Client: Which surface of the target, a cupin, does this minibinder cover?

Target sequence: MKVNVDDISGTLVKDNETYVVFDNTTLNKLILSKTILYPEKSTTGHKHPGQEEIYHFVHGHGTIEVDALTQEVSPGSIVLINDGAFHRVHNVSSYENLVFVCIFDGKRDH

Starting binder: SLERELEEQRRELEALLREQVANGQMSREEASWFRGAFEALVRFRRAKAERARALGLPPPAQQ

Computed backbone of the complex, before any changes:
Amino acid sequence: MKVNVDDISGTLVKDNETYVVFDNTTLNKLILSKTILYPEKSTTGHKHPGQEEIYHFVHGHGTIEVDALTQEVSPGSIVLINDGAFHRVHNVSSYENLVFVCIFDGKRDH
Amino acid sequence: SLERELEEQRRELEALLREQVANGQMSREEASWFRGAFEALVRFRRAKAERARALGLPPPAQQ
């Protein structure tokens, strides 16, 4: 599915060959984020000490690594990232975007 | 307390989502995605606090 960036809420924080990311940081403690991950691309793996995150996948198919575990994700999948857990998302499709929203507690680090 | 913090966060989230939908910056479907994610966060935090209570530990800290 092609996604028009003008239809996506929030502030554009990433726009490159891998993905488009929008953040909304207006709440006191929570950050809302939406990511469009392009075919066959993967996010950079990272940890967020002091943060818990929820990923909610809404379009496409992929996998998510959380520490040593990898699980499949699809529309409706909700995944909890515990405080300090490594995580990385993979879009396994050769032709469609993997779209997910996130809520996390705290400031976005790099 | 945990429940007071969660209610405050829910109230702030709902206000933001409703405002964004009303001013055309977010679709109702997109708002429902974020609402679903937040309720999962609530369930996780409640379960974590219940586990701590069952083990005789202090409640999990909020940052």

Consultant: Mostly a face of beta strands. Target Leu32, Ile54, Val58, Leu80, Val101 and Ile103 form a hydrophobic patch, with charged Lys34, Glu52 and Asp105 nearby. The binder's second helix lies across it, while the first reaches target loop residues Leu27 and Leu30. All structures and binding changes here are computed, and none is confirmed by measurement.

Client: What does Glu12Thr + Leu13Trp + Trp33Gln do to the starting binder?

Consultant: It ranks worse, so the start remains the baseline. Binder position 12 loses its hydrogen bond to target Asn28, and Trp13 only grazes target Leu27, where leucine met both Leu27 and Leu32. Gln33 still reaches target Val58 and Val101, but new hydrogen bonds apparently cannot offset the poorer hydrophobic fit.

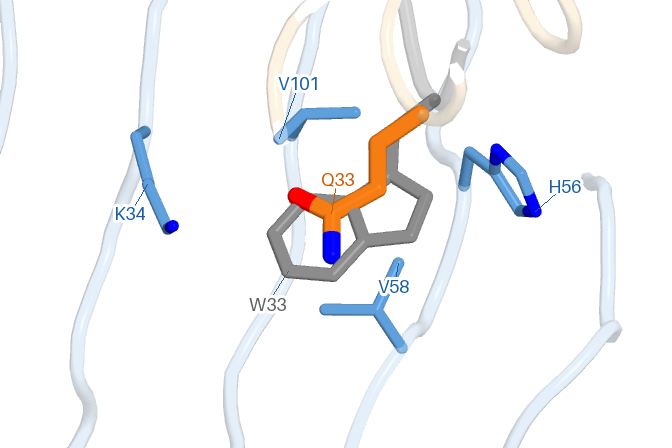
Trp33Gln near target His56, Val58 and Val101, with the old side chain gray, the new one orange and target residues blue. In every panel, a dashed line is a polar contact in that particular model; the text follows the consensus of the predictions, so the two can differ.

Client: And Ala15Glu + Glu29Arg + Phe34Tyr?

Consultant: This candidate ranks about level and is set aside. Binder positions 15 and 29 make no lasting contact. Tyr34 keeps phenylalanine's contacts with target Leu32, Ser33, Val101 and Ile103 and adds a hydrogen bond to the Ser33 backbone, without evident net benefit.

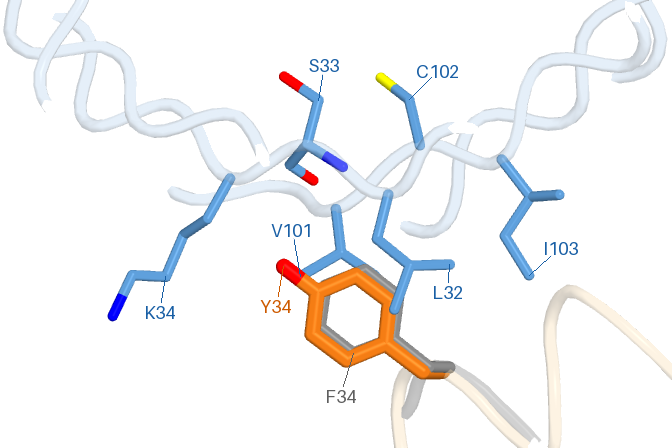
Phe34Tyr among target Leu32, Ser33, Val101 and Ile103.

Client: What about Gln20Leu + Phe34Tyr?

Consultant: The pair is predicted to bind more tightly and becomes the baseline. On the first helix, Gln20 only skimmed target Ser9 and Asn24, whereas Leu20 rests against target Ile8. Tyr34 again bonds to the target backbone. Given the previous candidate, the new hydrophobic contact is the likelier cause, though it is not isolated.

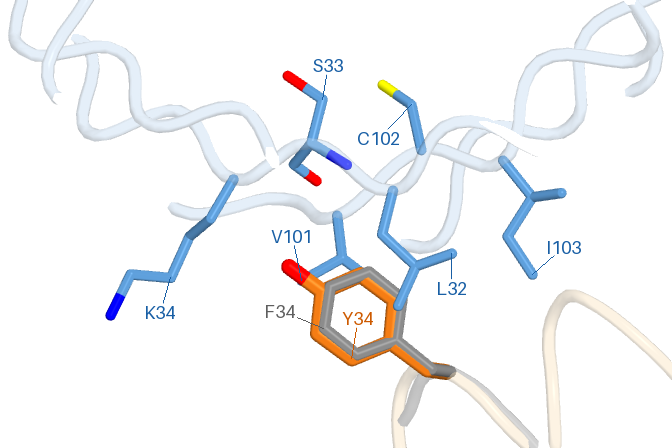
Phe34Tyr beside target Leu32, Ser33 and Val101.

Client: How does Ala37Arg + Lys48Arg fare?

Consultant: It ranks far worse, with no reliable binding arrangement. Binder Ala37 sat against target Ile54 and Ile103, where a long, charged arginine probably cannot fit. Arginine at 48 could in principle preserve lysine's salt bridge to target Glu52.

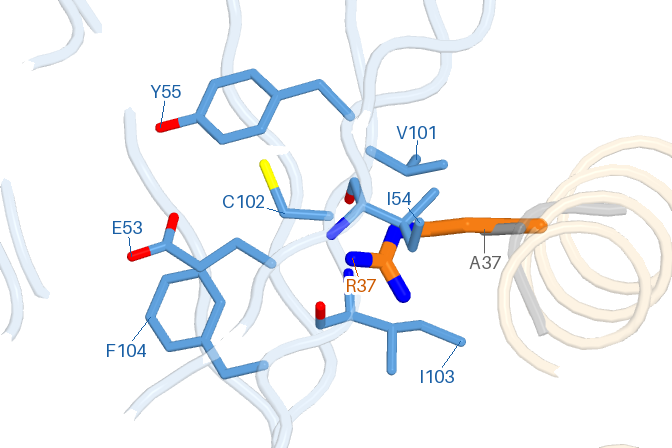
Ala37Arg laid onto the earlier pose, near target Ile54 and Ile103.

Client: And Leu16Tyr + Tyr34Pro?

Consultant: These are expected to hurt badly, and the model cannot place the binder with confidence. Proline removes the ring and its hydrogen bond to target Ser33, and tends to break helices. Tyrosine may also crowd target Ile8, Thr26 and Leu27, which binder Leu16 touched.

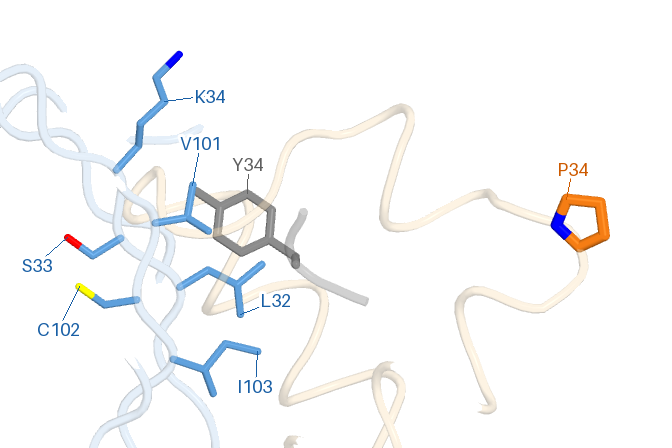
Tyr34Pro laid onto the earlier pose, near target Leu32, Ser33 and Val101.

Client: What of Glu19Gln + Phe44Met + Leu57Glu?

Consultant: Predicted binding is essentially unchanged, so the baseline stays. Binder Gln19 still touches target Ile8, and loop position 57 has no stable partner. Flexible Met44 covers target Glu52 and Leu80 as the ring did, exchanging Asn82 for Ile54.

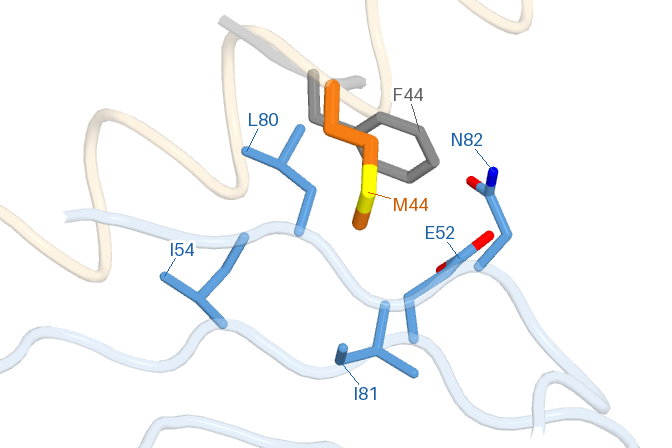
Phe44Met near target Glu52, Ile54, Leu80 and Asn82.

Client: Does Ala22Glu + Leu57Lys matter?

Consultant: It is computed to be neutral and is not kept. Neither binder position holds a contact before or after, so the new charges presumably face solvent.

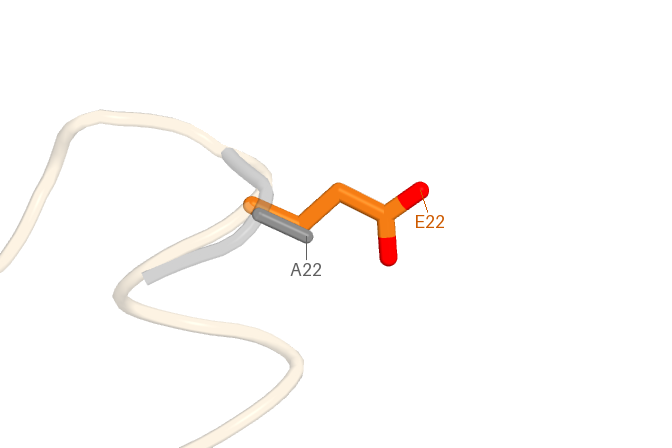
Ala22Glu, with no target residue close enough to draw.

Client: How about Glu30Asp + Ala40Met?

Consultant: That is computed to be strongly unfavorable, which the contacts do not explain. Binder Asp30 keeps the salt bridge to target Lys34, and Met40 meets target Ile54 and Ile78 as alanine did. Crowding by methionine or strain from aspartate's shorter reach is possible.

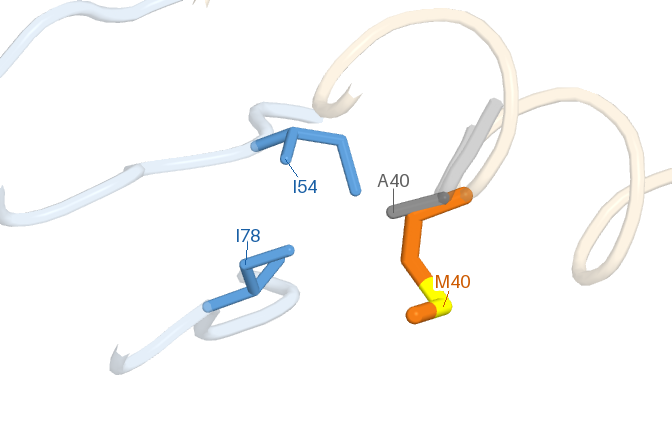
Ala40Met beside target Ile54 and Ile78.

Client: And Trp33Met + Leu41Val + Phe44Trp?

Consultant: The candidate ranks far worse and yields no trustworthy complex. It removes the ring covering target Val58 and Val101, shortens the side chain meeting target Ile54, and adds bulk near target Glu52 and Leu80. Any of these could spoil the second helix's fit.

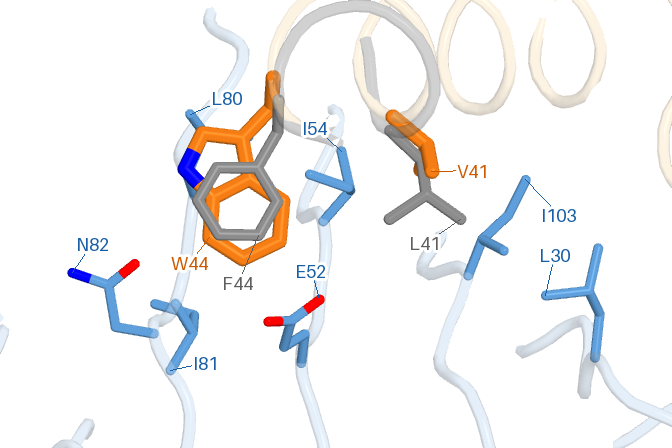
Phe44Trp and Leu41Val near target Glu52, Ile54 and Leu80.

Client: What happens with Tyr34Leu + Phe38Gln?

Consultant: Binding is predicted to be much weaker, and the binder's placement becomes uncertain. Leucine cannot make tyrosine's hydrogen bond to target Ser33, and polar glutamine replaces the ring against target Leu30. Losing both aromatics likely leaves too little hydrophobic cover.

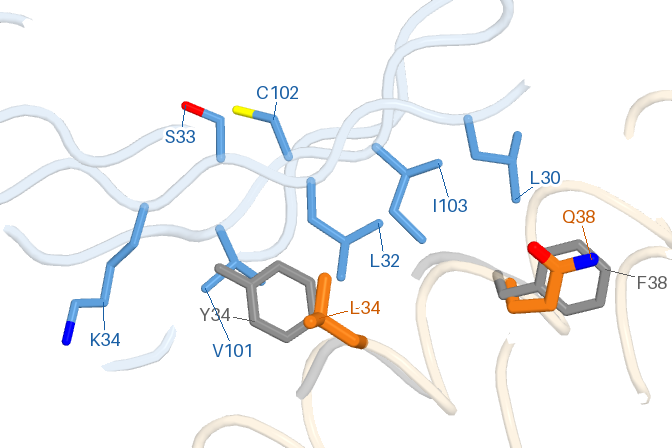
Tyr34Leu and Phe38Gln laid onto the earlier pose, near target Leu30, Leu32 and Val101.

Client: And Leu6Asn + Gly36Thr + Phe44Met?

Consultant: Together they are expected to help, and all three enter the baseline. Binder Gly36 hardly reached the target, while Thr36 lies against target His56. Met44 retains target Glu52 and Leu80, and position 6 stays clear of the interface. Since Met44 appeared in a neutral candidate, threonine filling a gap is a plausible but unproven explanation.

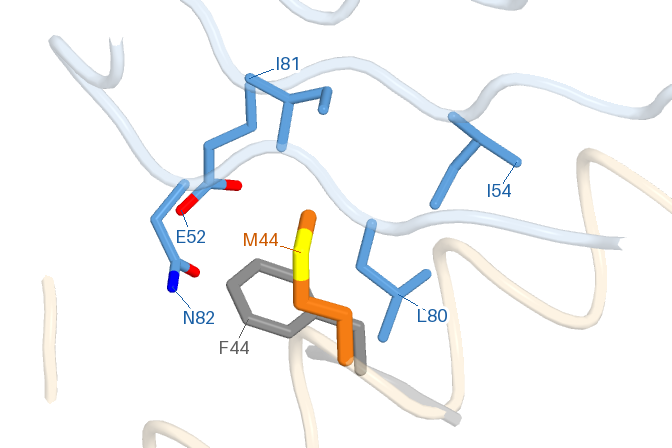
Phe44Met beside target Glu52 and Leu80.

Client: What about Leu13Met + Leu20Val + Phe38Ser?

Consultant: It ranks worse than the baseline. Binder Met13 keeps target Leu27 and Leu32, and Val20 keeps target Ile8. Small, polar Ser38 loses the ring's contact with target Leu30 and merely brushes Ile103, making it the main suspect.

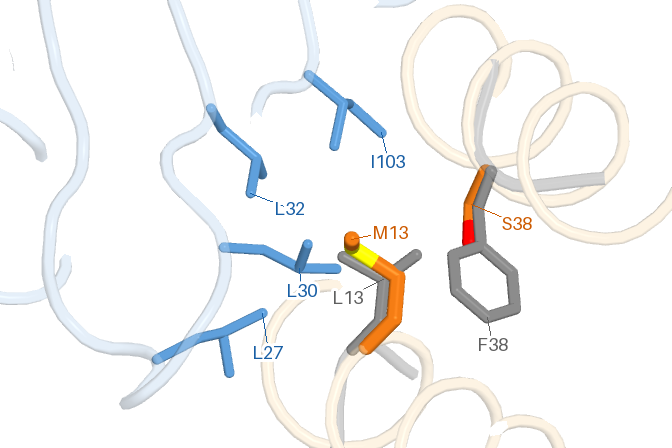
Leu13Met and Phe38Ser near target Leu27, Leu30, Leu32 and Ile103.

Client: How does Ala22Glu + Arg43Ala compare?

Consultant: It ranks about the same, leaving the baseline in place. Binder Arg43 only grazed target Ile78, so alanine seems to sacrifice little, and position 22 again has no partner.

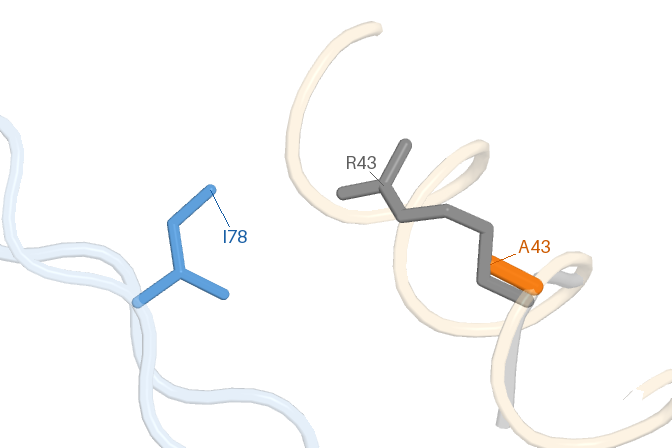
Arg43Ala near target Ile78.

Client: And Trp33Thr + Tyr34Phe + Lys48Ala?

Consultant: This set is expected to hurt greatly. Binder Thr33 no longer reaches target Val101, Phe34 lacks the hydroxyl that bonded to target Ser33, and Ala48 abandons the salt bridge to target Glu52. Hydrophobic and polar contacts go together, so the blame cannot be divided.

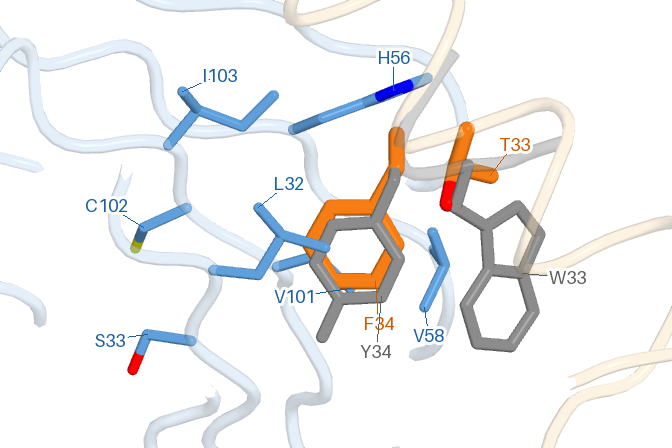
Tyr34Phe and Trp33Thr near target Leu32, Ser33, His56, Val58 and Val101.

Client: What does Gln9Val + Thr36Leu + Gln63Tyr do?

Consultant: No real change in binding is predicted, and it is not adopted. Binder Leu36 meets target His56 as threonine did. Val9 and the terminal Tyr63 both lie against target Lys29 and Leu30, but extra contact with this loop seems to add little.

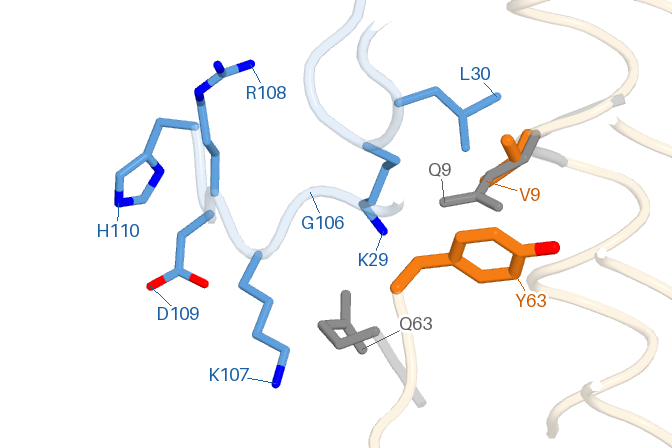
Gln63Tyr and Gln9Val near target Lys29 and Leu30.

Client: And Leu20Trp + Leu41Phe + Lys48Arg?

Consultant: The combination is computed to be unfavorable. Binder Trp20 leaves target Ile8 for polar Ser9 and Asn24. Phe41 keeps target Ile54 and trades Asp105 for Leu30 and Ile103, while Arg48 preserves the bridge to target Glu52. Binder Tyr34 loses its hydrogen bond, suggesting that the larger rings disturb the fit.

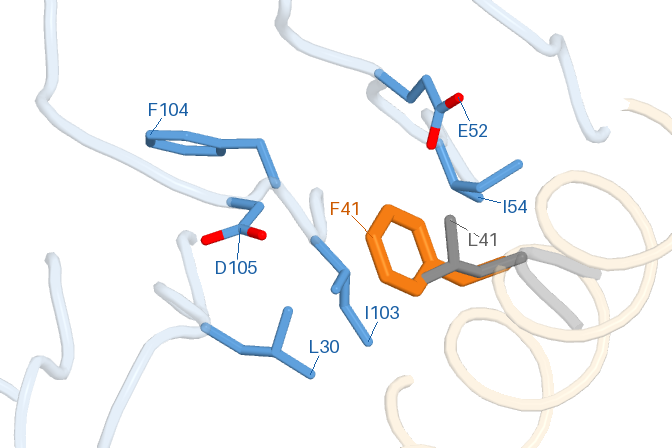
Leu41Phe near target Leu30, Ile54, Ile103 and Asp105.

Client: How about Ala40Leu + Met44Phe?

Consultant: It is predicted to bind more weakly. Binder Leu40 keeps target Ile78 but loses Ile54, and Phe44 touches target Ile54 and Leu80 but leaves Glu52. Phenylalanine served in earlier baselines, so I suspect limited room at 40, consistent with the Met40 candidate.

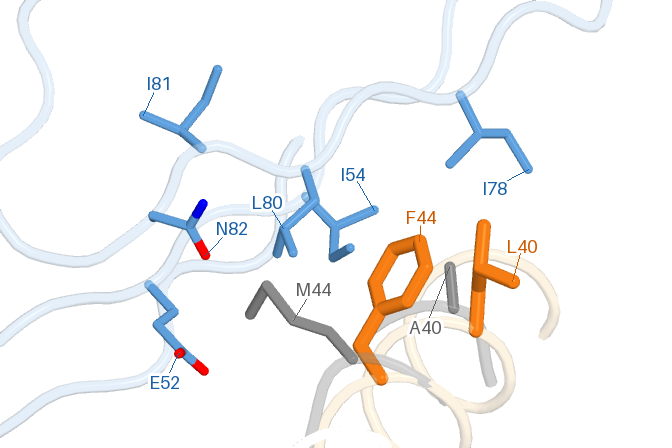
Met44Phe and Ala40Leu near target Glu52, Ile54, Ile78 and Leu80.

Client: What of Leu13Glu + Leu20Asp + Thr36Gln?

Consultant: It ranks far worse, and the binder adopts a different pose. Glu13 moves to target Leu69 and Thr70, Asp20 has no steady partner, and Gln36 leaves target His56. Acidic side chains probably suit target Ile8, Leu27 and Leu32 poorly, since burying an unpaired charge is costly.

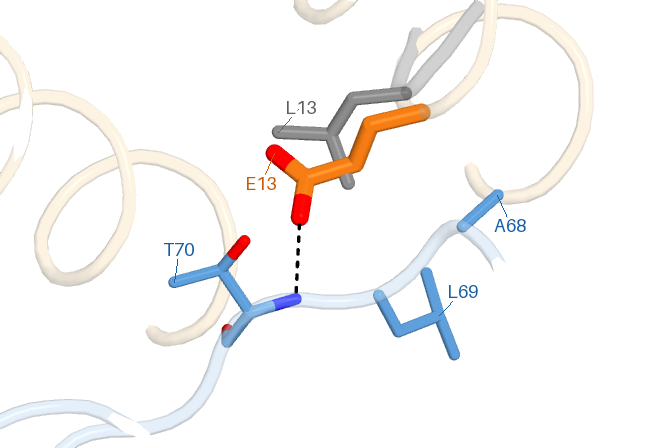
Leu13Glu near target Ala68, Leu69 and Thr70, with the old binder laid onto the new pose.

Client: And Ala15Glu + Ala22Glu?

Consultant: The ranking hardly moves, and the baseline stands. Both first-helix positions stay off the target, whether alanine or glutamate.

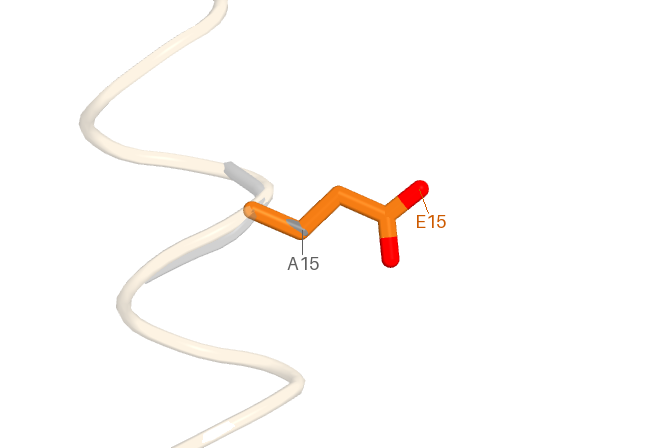
Ala15Glu, with no target residue close enough to draw.

Client: Which design is best overall?

Consultant: The one carrying Leu6Asn + Gln20Leu + Phe34Tyr + Gly36Thr + Phe44Met. It ranks far better than the start, with a confidently predicted interface.

Final binder: SLERENEEQRRELEALLRELVANGQMSREEASWYRTAFEALVRMRRAKAERARALGLPPPAQQ

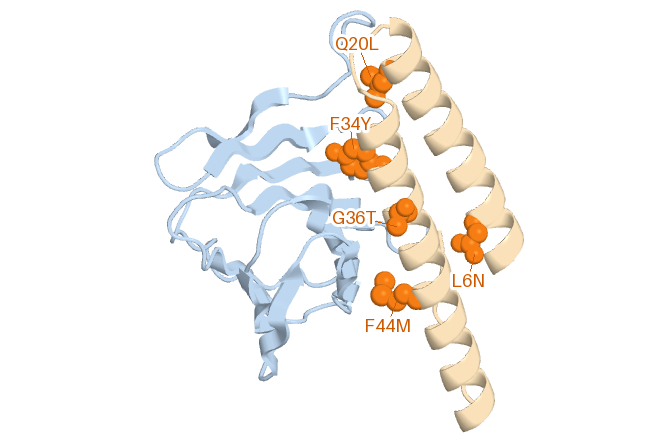
The final complex, with the target pale blue, the binder pale orange and side chains that differ from the start as orange spheres.

Client: So what does this target want from a binder?

Consultant: The predictions favor a close hydrophobic fit bordered by salt bridges, though grouped substitutions leave individual roles inferred. On the binder's second helix, they favor aromatics: Trp33 over target Val58 and Val101, Tyr34 by target Leu32 and Ser33, and Phe38 against target Leu30. Binder positions 37 and 40 appear to need small alanines, with leucine at 41, threonine or leucine at 36, and methionine or phenylalanine at 44.

On the first helix, they favor leucines at 13, 16 and 20, facing target Leu32, Leu27 and Ile8. Binder Glu30, Arg45 and Lys48 pair with target Lys34, Asp105 and Glu52, respectively. Binder positions 15, 22 and 57 tolerate charge without predicted gain.

The predictions argue against charges on the hydrophobic face, bulk at binder positions 37 and 40, proline within the second helix, and stripping away the rings at 33, 34 and 38.